# Mutations in a nanobody modelled against a Caballeronia metal ABC transporter ATPase

The binder covers a β-sheet surface of a metal ABC transporter ATPase from Caballeronia, where charged side chains lie beside a hydrophobic strand and the loop that follows it. All structures and outcomes here are computed, and none has been confirmed by experiment.

Target sequence, possibly a single domain: MGLGMQIACLGFASPGEVERDAGAELVLLSRTAGDILDCHLTVESYDDESGRRLHRARLDMVTCDLELLPGPGMTDAESRVAIHRAFEHAEHVLRERGSGR

Starting nanobody (VHH): QVQLVESGGGLVQAGGSLRLSCAASGRTSSINFVGWFRQAPGKEREIVGAIVWITGKAYYADSVRGRVTISRDYAQNTVYLQMNSLKPEDTAVYYCAADVFDYGDDSAAARPWDYWGQGTQVTVSS

Here is the predicted structure of the unmutated complex.
């Protein structure tokens, strides 16, 4: 069963760059995605108080039984790094679920 | 930080319809998902469905699929649960809950639904 992904880009986030980076990460995540129906990636790009551009990424997963597995927000100066950290956390969550069977 | 208030519950005959509302206030810009839950007497609380606040994509539990629709109104910060073809088994207290963006750290077992309304009673008579 293929793993679906929804992407929301907010603020100054670049949809093309986000889609490219998220697509690569989804391939890796799908290797551990047992009972996951869909993923929702939110990337917000904004300027902080000093004018520095920051990116915050969050990956939430929805199971086939509609359990919501929310991810924490990951903030970085680089969109790619924030996205990677969000997926890295999701992979960790899925491995812990799989280790229980 | 986010407050939720359900409304629209009541007594309805089997086969009837009812629309519940969930009004959000406070830091509503942080809302990621809004979920509808229900709890019948003596039973565990169960999810009815959820909606992604920003995209509007909705998910439904199998027990209600085809009979409910979840929608949202950005201008009013309100999420709706439209229920049709109601059955006595749908009798429960219905709750809305919110999952907020960036609310925990990545090392904790965070609860996905931090904010809850007080609930609204739905009673379906035969």
């Amino acid at each position: 069963m293929g793993l679906g992904m929804q992407i929301a880009c907010l603020g100054f986030a670049s949809p093309g760059e986000v889609e490219r980076d998220a697509g690569a990460e989804l391939v890796l995540l799908s290797r551990t995605a047992g009972d996951i129906l869909d993923c929702h990636l939110t990337v917000e790009s904004y300027d902080d108080e000093s004018g520095r551009r920051l990116h915050r990424a969050r990956l939430d997963m929805v199971t086939c039984d509609l359990e919501l597995l929310p991810g924490p927000g990951m903030t970085d100066a680089e969109s790619r790094v924030a996205i990677h950290r969000a997926f890295e956390h999701a992979e960790h969550v899925l491995r812990e679920r799989g280790s229980g069977r | 930080q986010v407050q939720l208030v359900e409304s629209g519950g009541g007594l309805v005959q089997a086969g009837g319809s009812l629309r519940l509302s969930c009004a959000a206030s406070g830091r509503t810009s942080s809302i990621n998902f809004v979920g509808w839950f229900r709890q019948a007497p003596g039973k565990e609380r169960e999810i009815v469905g959820a909606i992604v606040w920003i995209t509007g994509k909705a998910y439904y539990a199998d027990s209600v699929r085809g009979r409910v629709t979840i929608s949202r109104d950005y201008a009013q910060n309100t999420v709706y649960l439209q229920m049709n073809s109601l059955k006595p088994e749908d009798t429960a207290v219905y709750y809305c809950a919110a999952d907020v963006f960036d609310y925990g750290d990545d090392s904790a077992a965070a609860r996905p639904w931090d904010y809850w309304g007080q609930g609204t009673q739905v009673t379906v008579s035969s």

Numbering is sequential along each chain and follows no antibody scheme. Initially, the binder's CDR1 meets target His40, Asp60 and Leu68, CDR2 reaches Asp38, Val62 and Leu66, and CDR3 extends from Arg56 and Arg58 to Pro70. Each candidate is built on and compared with the reference, the best design so far. Mutations are always in the binder.

## Phe33→Ala + Phe101→Ile

Phe33→Ala + Phe101→Ile is predicted to reduce affinity. In the reference, Phe33 in CDR1 packs against target His40, Asp60 and Leu68, and Phe101 in CDR3 against Thr42, Arg56 and Arg58. The candidate cannot be placed reliably. Lost packing is a plausible cause, though it cannot be traced to either site.

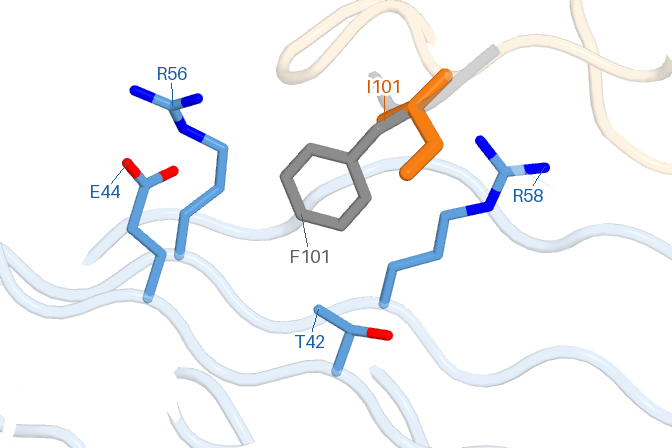
Phe101→Ile near target Thr42, Arg56 and Arg58, with the old side chain gray, the new one orange and target residues blue. Here and below, any dashes link polar atoms that lie close in one sampled model; the description keeps to bonds found in a majority of the models.

## Phe101→Gln + Tyr103→Arg

Phe101→Gln + Tyr103→Arg gives a better predicted binder, which becomes the reference. Of phenylalanine's target partners, Gln101 retains only Arg58, and CDR3 position 103 makes no stable contact before or after. Binder Tyr59 also loses target Val62. A polar amide may suit this charged patch, but the contacts do not explain the gain.

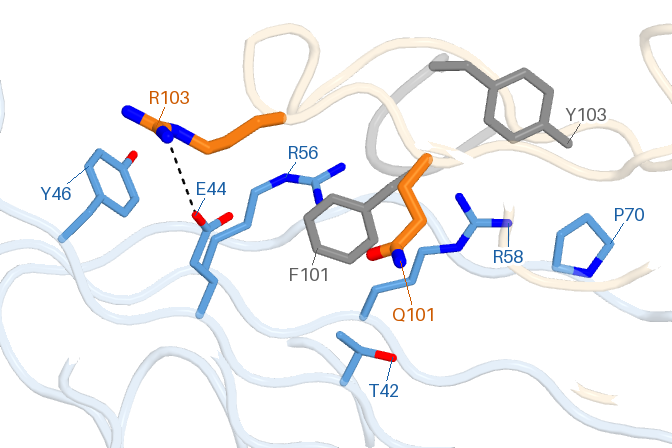
Phe101→Gln + Tyr103→Arg near target Thr42, Arg56 and Arg58.

## Gln101→Glu + Ala110→Arg

The Gln101→Glu + Ala110→Arg variant is expected to bind more tightly, and both mutations are carried forward. Glu101 still packs against target Arg58 and adds salt bridges to it and Arg56. In CDR3, Arg110 keeps alanine's contact with target Pro70 but brings a positive charge near Arg58. Binder Asp99 loses its salt bridge to Arg58, while Tyr59 regains Val62. Charge pairing by Glu101 is a likely, though not isolated, contributor.

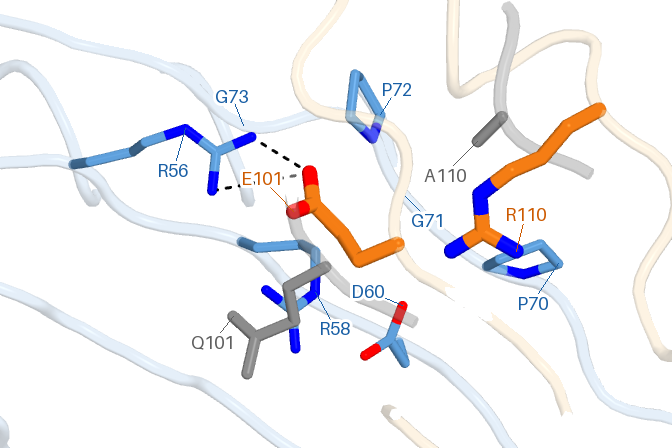
Gln101→Glu + Ala110→Arg near target Arg56, Arg58 and Pro70.

## Phe33→Tyr + Ile54→Leu + Asp106→Ser

Phe33→Tyr + Ile54→Leu + Asp106→Ser makes for a much worse predicted binder and is discarded. Tyr33 gains a hydrogen bond to target Asp60 but loses Val62, and binder Asn32 loses its own bond to Asp60. The added hydroxyl may displace a useful partner. The other changes are marginal: CDR2 position 54 grazes target Ala8 but no longer Leu10, and CDR3 position 106, previously free, brushes Pro72 and Gly73.

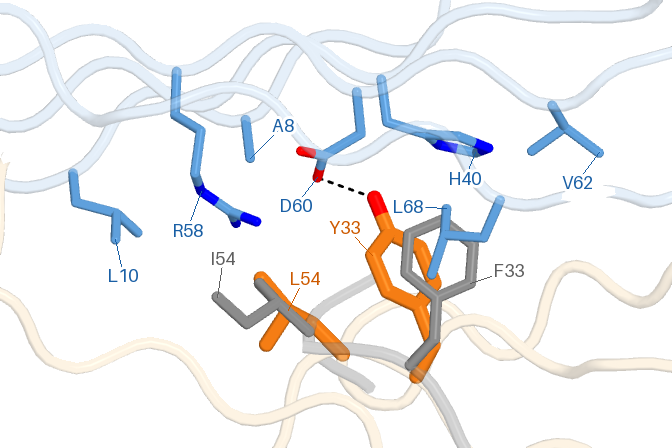
Phe33→Tyr and Ile54→Leu near target Ala8, Asp60 and Val62.

## Glu101→Pro + Trp113→Phe

With Glu101→Pro + Trp113→Phe, the prediction is for weaker binding, so the reference stands. Pro101 packs against target Arg58 but, being uncharged, forfeits the salt bridges to Arg56 and Arg58. At the end of CDR3, Phe113 rests on target Leu68 as tryptophan does. The lost charge pairing is the more visible cost.

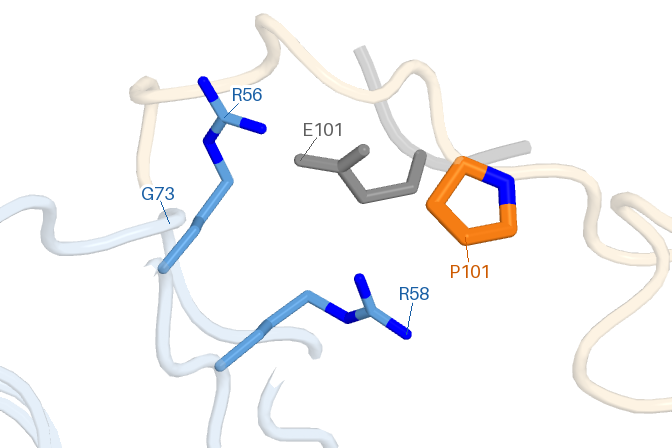
Glu101→Pro near target Arg56 and Arg58.

## Asn32→Tyr + Asp105→Ser

Asn32→Tyr + Asp105→Ser sharply lowers predicted affinity and is set aside. In the reference, Asn32 in CDR1 hydrogen-bonds to target Arg58 and Asp60, whereas Asp105 in CDR3 has no lasting contact. No dependable pose emerges, possibly because a bulky ring cannot fit where the compact amide does.

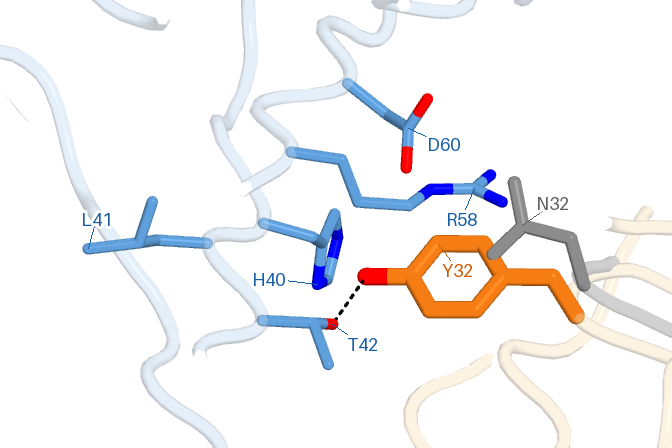
Asn32→Tyr near target Arg58 and Asp60.

## Asn32→Tyr + Phe33→Tyr

Asn32→Tyr + Phe33→Tyr is modelled as a far worse binder and is not kept. It removes the amide that bonds to target Arg58 and Asp60 and adds a hydroxyl to the ring lying on His40, Asp60, Val62 and Leu68. The pose is again uncertain, so new contacts cannot be read.

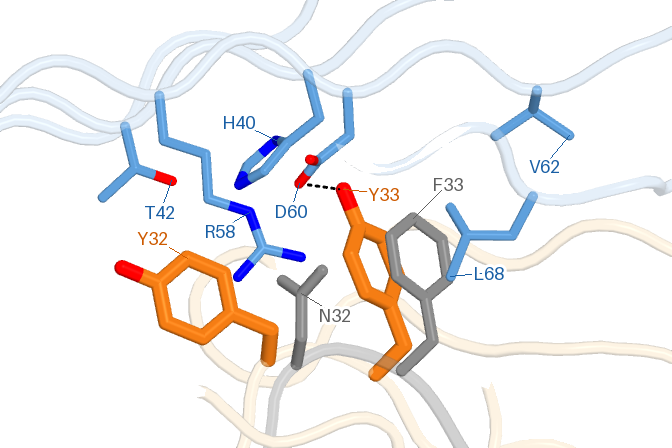
Asn32→Tyr + Phe33→Tyr near target His40, Arg58, Asp60 and Leu68.

## Glu101→Gln + Ala110-site Arg110→Tyr

The Glu101→Gln + Arg110→Tyr variant is expected to bind much less tightly and is dropped. Gln101 offers a hydrogen bond to target Arg58 in place of the salt bridges to Arg56 and Arg58. Tyr110 keeps the Pro70 contact and removes the like charge near Arg58. Any relief from repulsion appears insufficient to offset the lost charge pairing or the new ring.

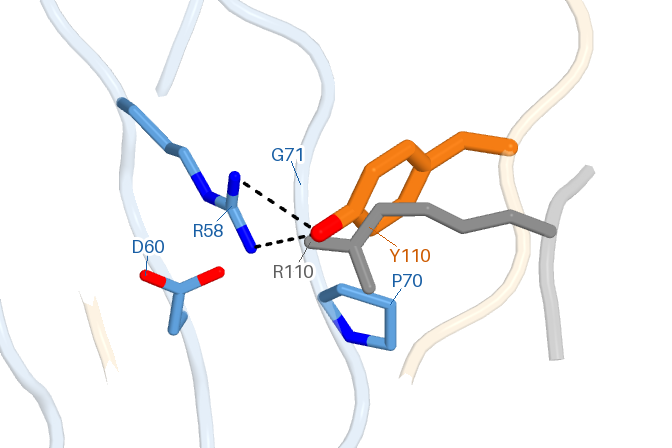
Arg110→Tyr near target Arg58 and Pro70.

## Asn32→Tyr + Glu101→Ile

Asn32→Tyr + Glu101→Ile yields a far poorer binder in the model, leaving the reference unchanged. Both original side chains engage target Arg58, with Asn32 also bonding to Asp60 and Glu101 pairing with Arg56. The candidate has no convincing placement, consistent with the loss of polar anchors on this charged patch.

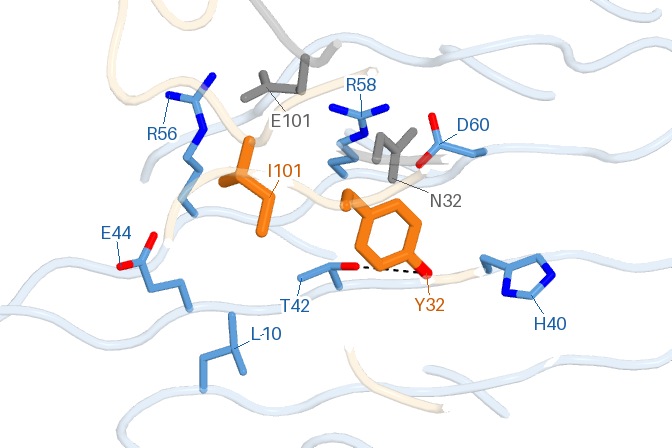
Asn32→Tyr + Glu101→Ile near target Arg56, Arg58 and Asp60.

## Arg110→Lys + Pro112→Asp

Against the reference, Arg110→Lys + Pro112→Asp is predicted to be much the weaker binder and is rejected. Arg110 and Pro112 in CDR3 both lie on target Pro70, and Pro112 also covers Leu68. The candidate's pose is unresolved. Lysine preserves the charge, whereas aspartate removes a rigid ring and brings a carboxylate to a nonpolar surface, making it the likelier cause.

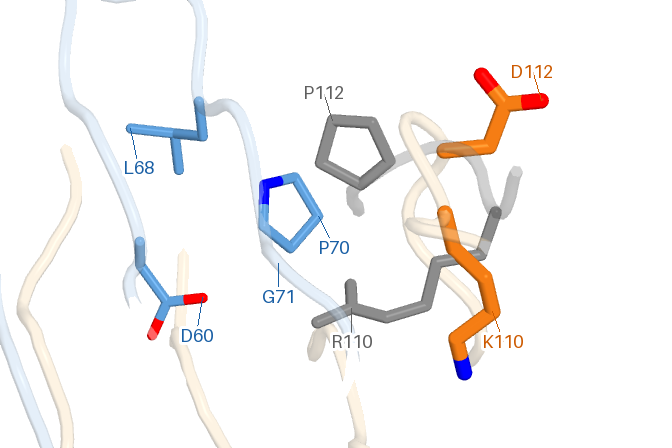
Arg110→Lys + Pro112→Asp near target Leu68 and Pro70.

## Asp99→Thr + Ala108→Leu

Asp99→Thr + Ala108→Leu causes a large predicted loss of affinity and is not retained. In CDR3, Thr99 gives up aspartate's contact with target Leu68, and Leu108 only skims His89 from a previously unengaged position. The pose shifts: binder Asn32 packs against Arg58, Thr55 bonds to His40 and Lys57 pairs with Asp38, but Phe33 leaves His40 and Arg110 leaves Pro70. The new contacts apparently fail to compensate.

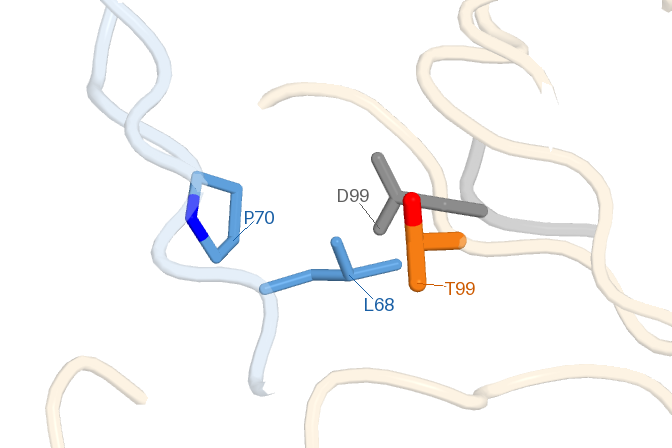
Asp99→Thr near target Leu68 and Pro70.

## Ile54→Leu + Asp99→Leu + Ala109→Pro

Ile54→Leu + Asp99→Leu + Ala109→Pro gives a better predicted binder, which becomes the reference. The pose shifts, and position 54 moves from grazing target Ala8 and Leu10 to packing against Thr42 and Arg58. Position 99 trades Leu68 for Pro70, a nonpolar partner suited to leucine. In CDR3, Pro109 reaches the helix residue Arg97, where alanine has no stable contact.

Binder Ile31 gains a backbone hydrogen bond to Arg58 and Asn32 packs against Asp60 and Pro70, while Phe33 loses His40 and Glu101 loses both its Arg56 salt bridge and its Arg58 packing. Since Leu54 also appears in an earlier, much weaker candidate, the gain may depend on the combination.

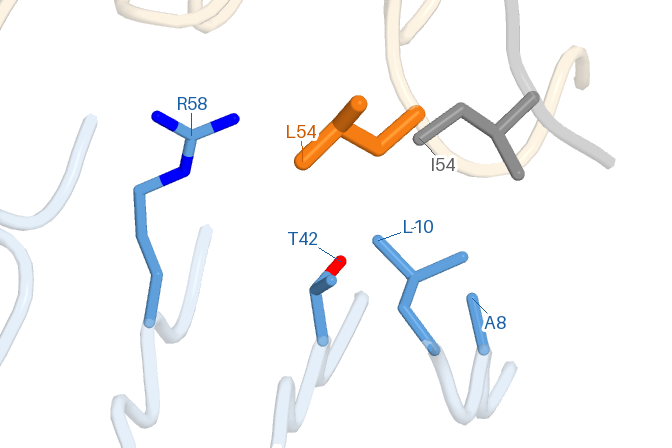
Ile54→Leu near target Ala8, Leu10, Thr42 and Arg58.

## Asn32→Tyr + Phe33→Tyr + Trp113→Phe

The Asn32→Tyr + Phe33→Tyr + Trp113→Phe variant is expected to bind far less tightly and is discarded. Tyr32 packs against target Arg58 and Leu68 but lacks asparagine's hydrogen bonds to Asp60 and the Gly71 backbone. Tyr33 bonds to the Leu66 backbone and keeps Leu68, abandoning Asp60, Val62, Leu69 and Pro70. Phe113 loses Leu68. In the altered pose, binder Glu101 pairs with Arg58, but the Ile31–Arg58, Ala50–Leu68 and Lys57–Asp38 binder–target contacts disappear.

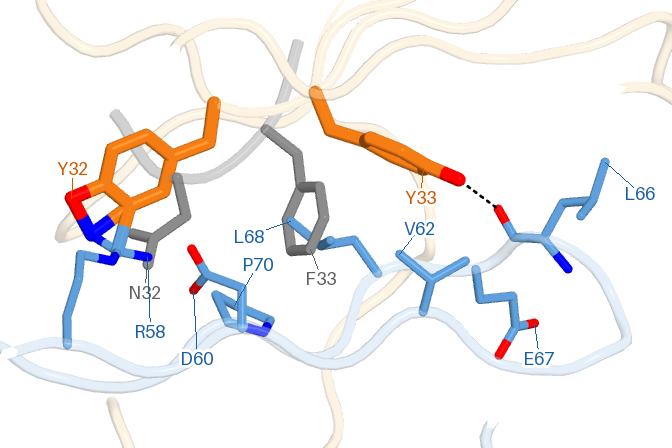
Asn32→Tyr + Phe33→Tyr near target Arg58, Asp60, Leu66 and Leu68.

## Asn32→Tyr + Phe33→Tyr

On the present reference, Asn32→Tyr + Phe33→Tyr makes for a much worse predicted binder and is dropped. The CDR1 pair thus suffices for a large loss even with Trp113 intact. Tyr32 lies on target Leu68 and Pro70 without asparagine's hydrogen bonds, and Tyr33 again bonds to the Leu66 backbone while packing only on Leu68. The binder shifts: Leu54 and Thr55 reach target Ala8 and Gln6, while Ile31, Ala50 and Leu99 lose Arg58, Leu68 and Pro70, respectively.

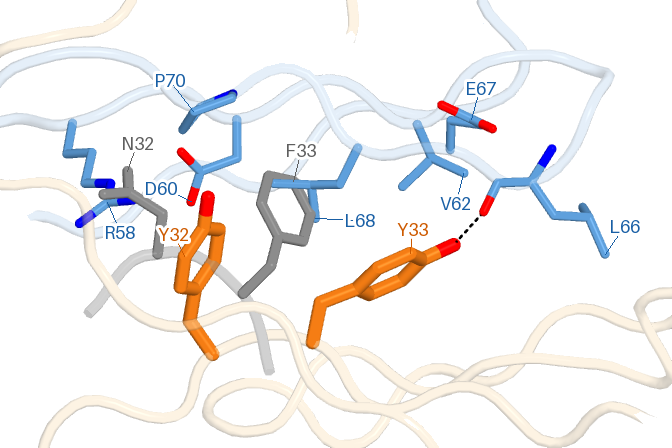
Asn32→Tyr + Phe33→Tyr near target Asp60, Leu66, Leu68 and Pro70.

## Gly104→Asp + Asp105→Ser

Gly104→Asp + Asp105→Ser is predicted to bind about as well as the reference, which is retained. In CDR3, Gly104 lightly touches target Pro72 and His89, and Asp105 makes a backbone hydrogen bond with His89. Neither replacement holds a contact, suggesting that this stretch contributes little.

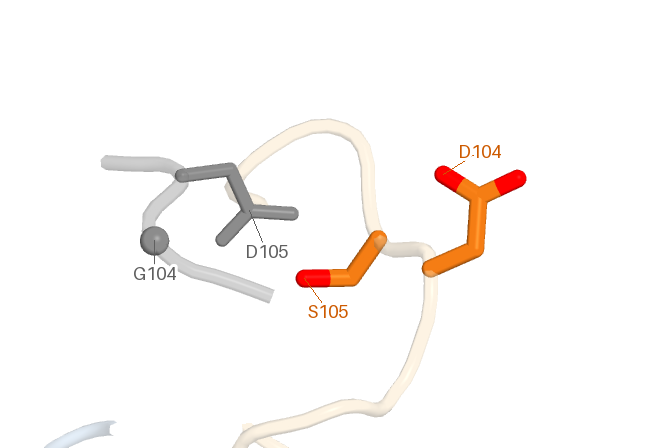
Gly104→Asp + Asp105→Ser, with the old binder overlaid on the new pose and no target residue close enough to draw.

## Asn32→Tyr + Phe33→Tyr + Asp105→Ser

Asn32→Tyr + Phe33→Tyr + Asp105→Ser lowers predicted affinity and is not adopted. Tyr32 merely brushes target Arg58 and Leu68, Tyr33 moves to Leu66, Glu67 and Leu68, and Ser105 exchanges the His89 bond for slight contact with Pro72. As the pose shifts, binder Ile31, Ala50 and Glu101 lose Arg58, Leu68 and Pro70, respectively. The contacts do not explain why the loss is milder than with the tyrosines alone.

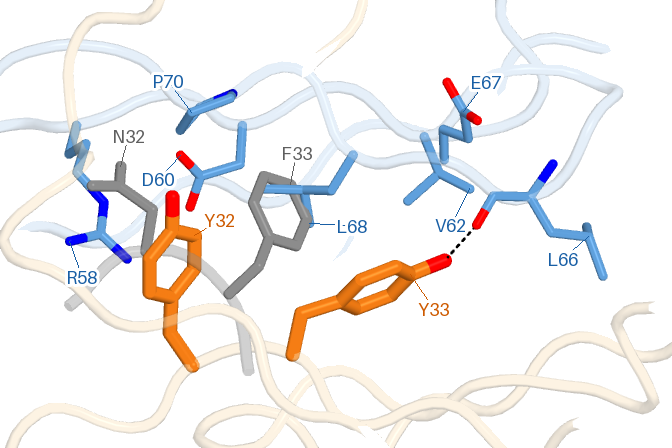
Asn32→Tyr + Phe33→Tyr near target Arg58, Leu66, Glu67 and Leu68.

## The resulting design

The best design carries Ile54→Leu + Asp99→Leu + Phe101→Glu + Tyr103→Arg + Ala109→Pro + Ala110→Arg. It is predicted to bind far better than the starting nanobody, with moderate confidence in the interface.

Final sequence: QVQLVESGGGLVQAGGSLRLSCAASGRTSSINFVGWFRQAPGKEREIVGAIVWLTGKAYYADSVRGRVTISRDYAQNTVYLQMNSLKPEDTAVYYCAALVEDRGDDSAPRRPWDYWGQGTQVTVSS

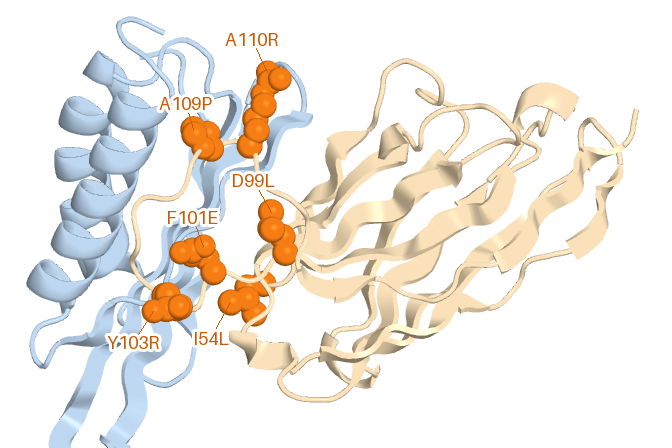
The final complex, with the target pale blue, the binder pale orange and side chains that differ from the start as orange spheres.

## What the target asks of a binder

The predictions favor a compact polar residue at binder position 32, bonding to target Asp60 and the Gly71 backbone, beside a nonpolar ring at 33 covering Val62 and Leu68 through Pro70. Leu99 and Trp113 extend this hydrophobic cover. In CDR2, Leu54 packs against target Thr42 and Arg58, Thr55 and Tyr59 hydrogen-bond to His40, and Lys57 and Tyr59 engage Asp38.

Preferences in CDR3 depend on the pose. Candidates with glutamate at 101 are favored while it faces target Arg56 and Arg58, but it finally lies along Pro70, Gly71 and Pro72. There, binder Arg110 pairs with target Glu67 and Pro109 rests on Arg97, while positions 104 and 105 appear tolerant.

The predictions disfavor tyrosine at 32 or 33 and, on thinner evidence, alanine at 33 and aspartate at 112. Because every candidate combines mutations, these single-position preferences remain inferences.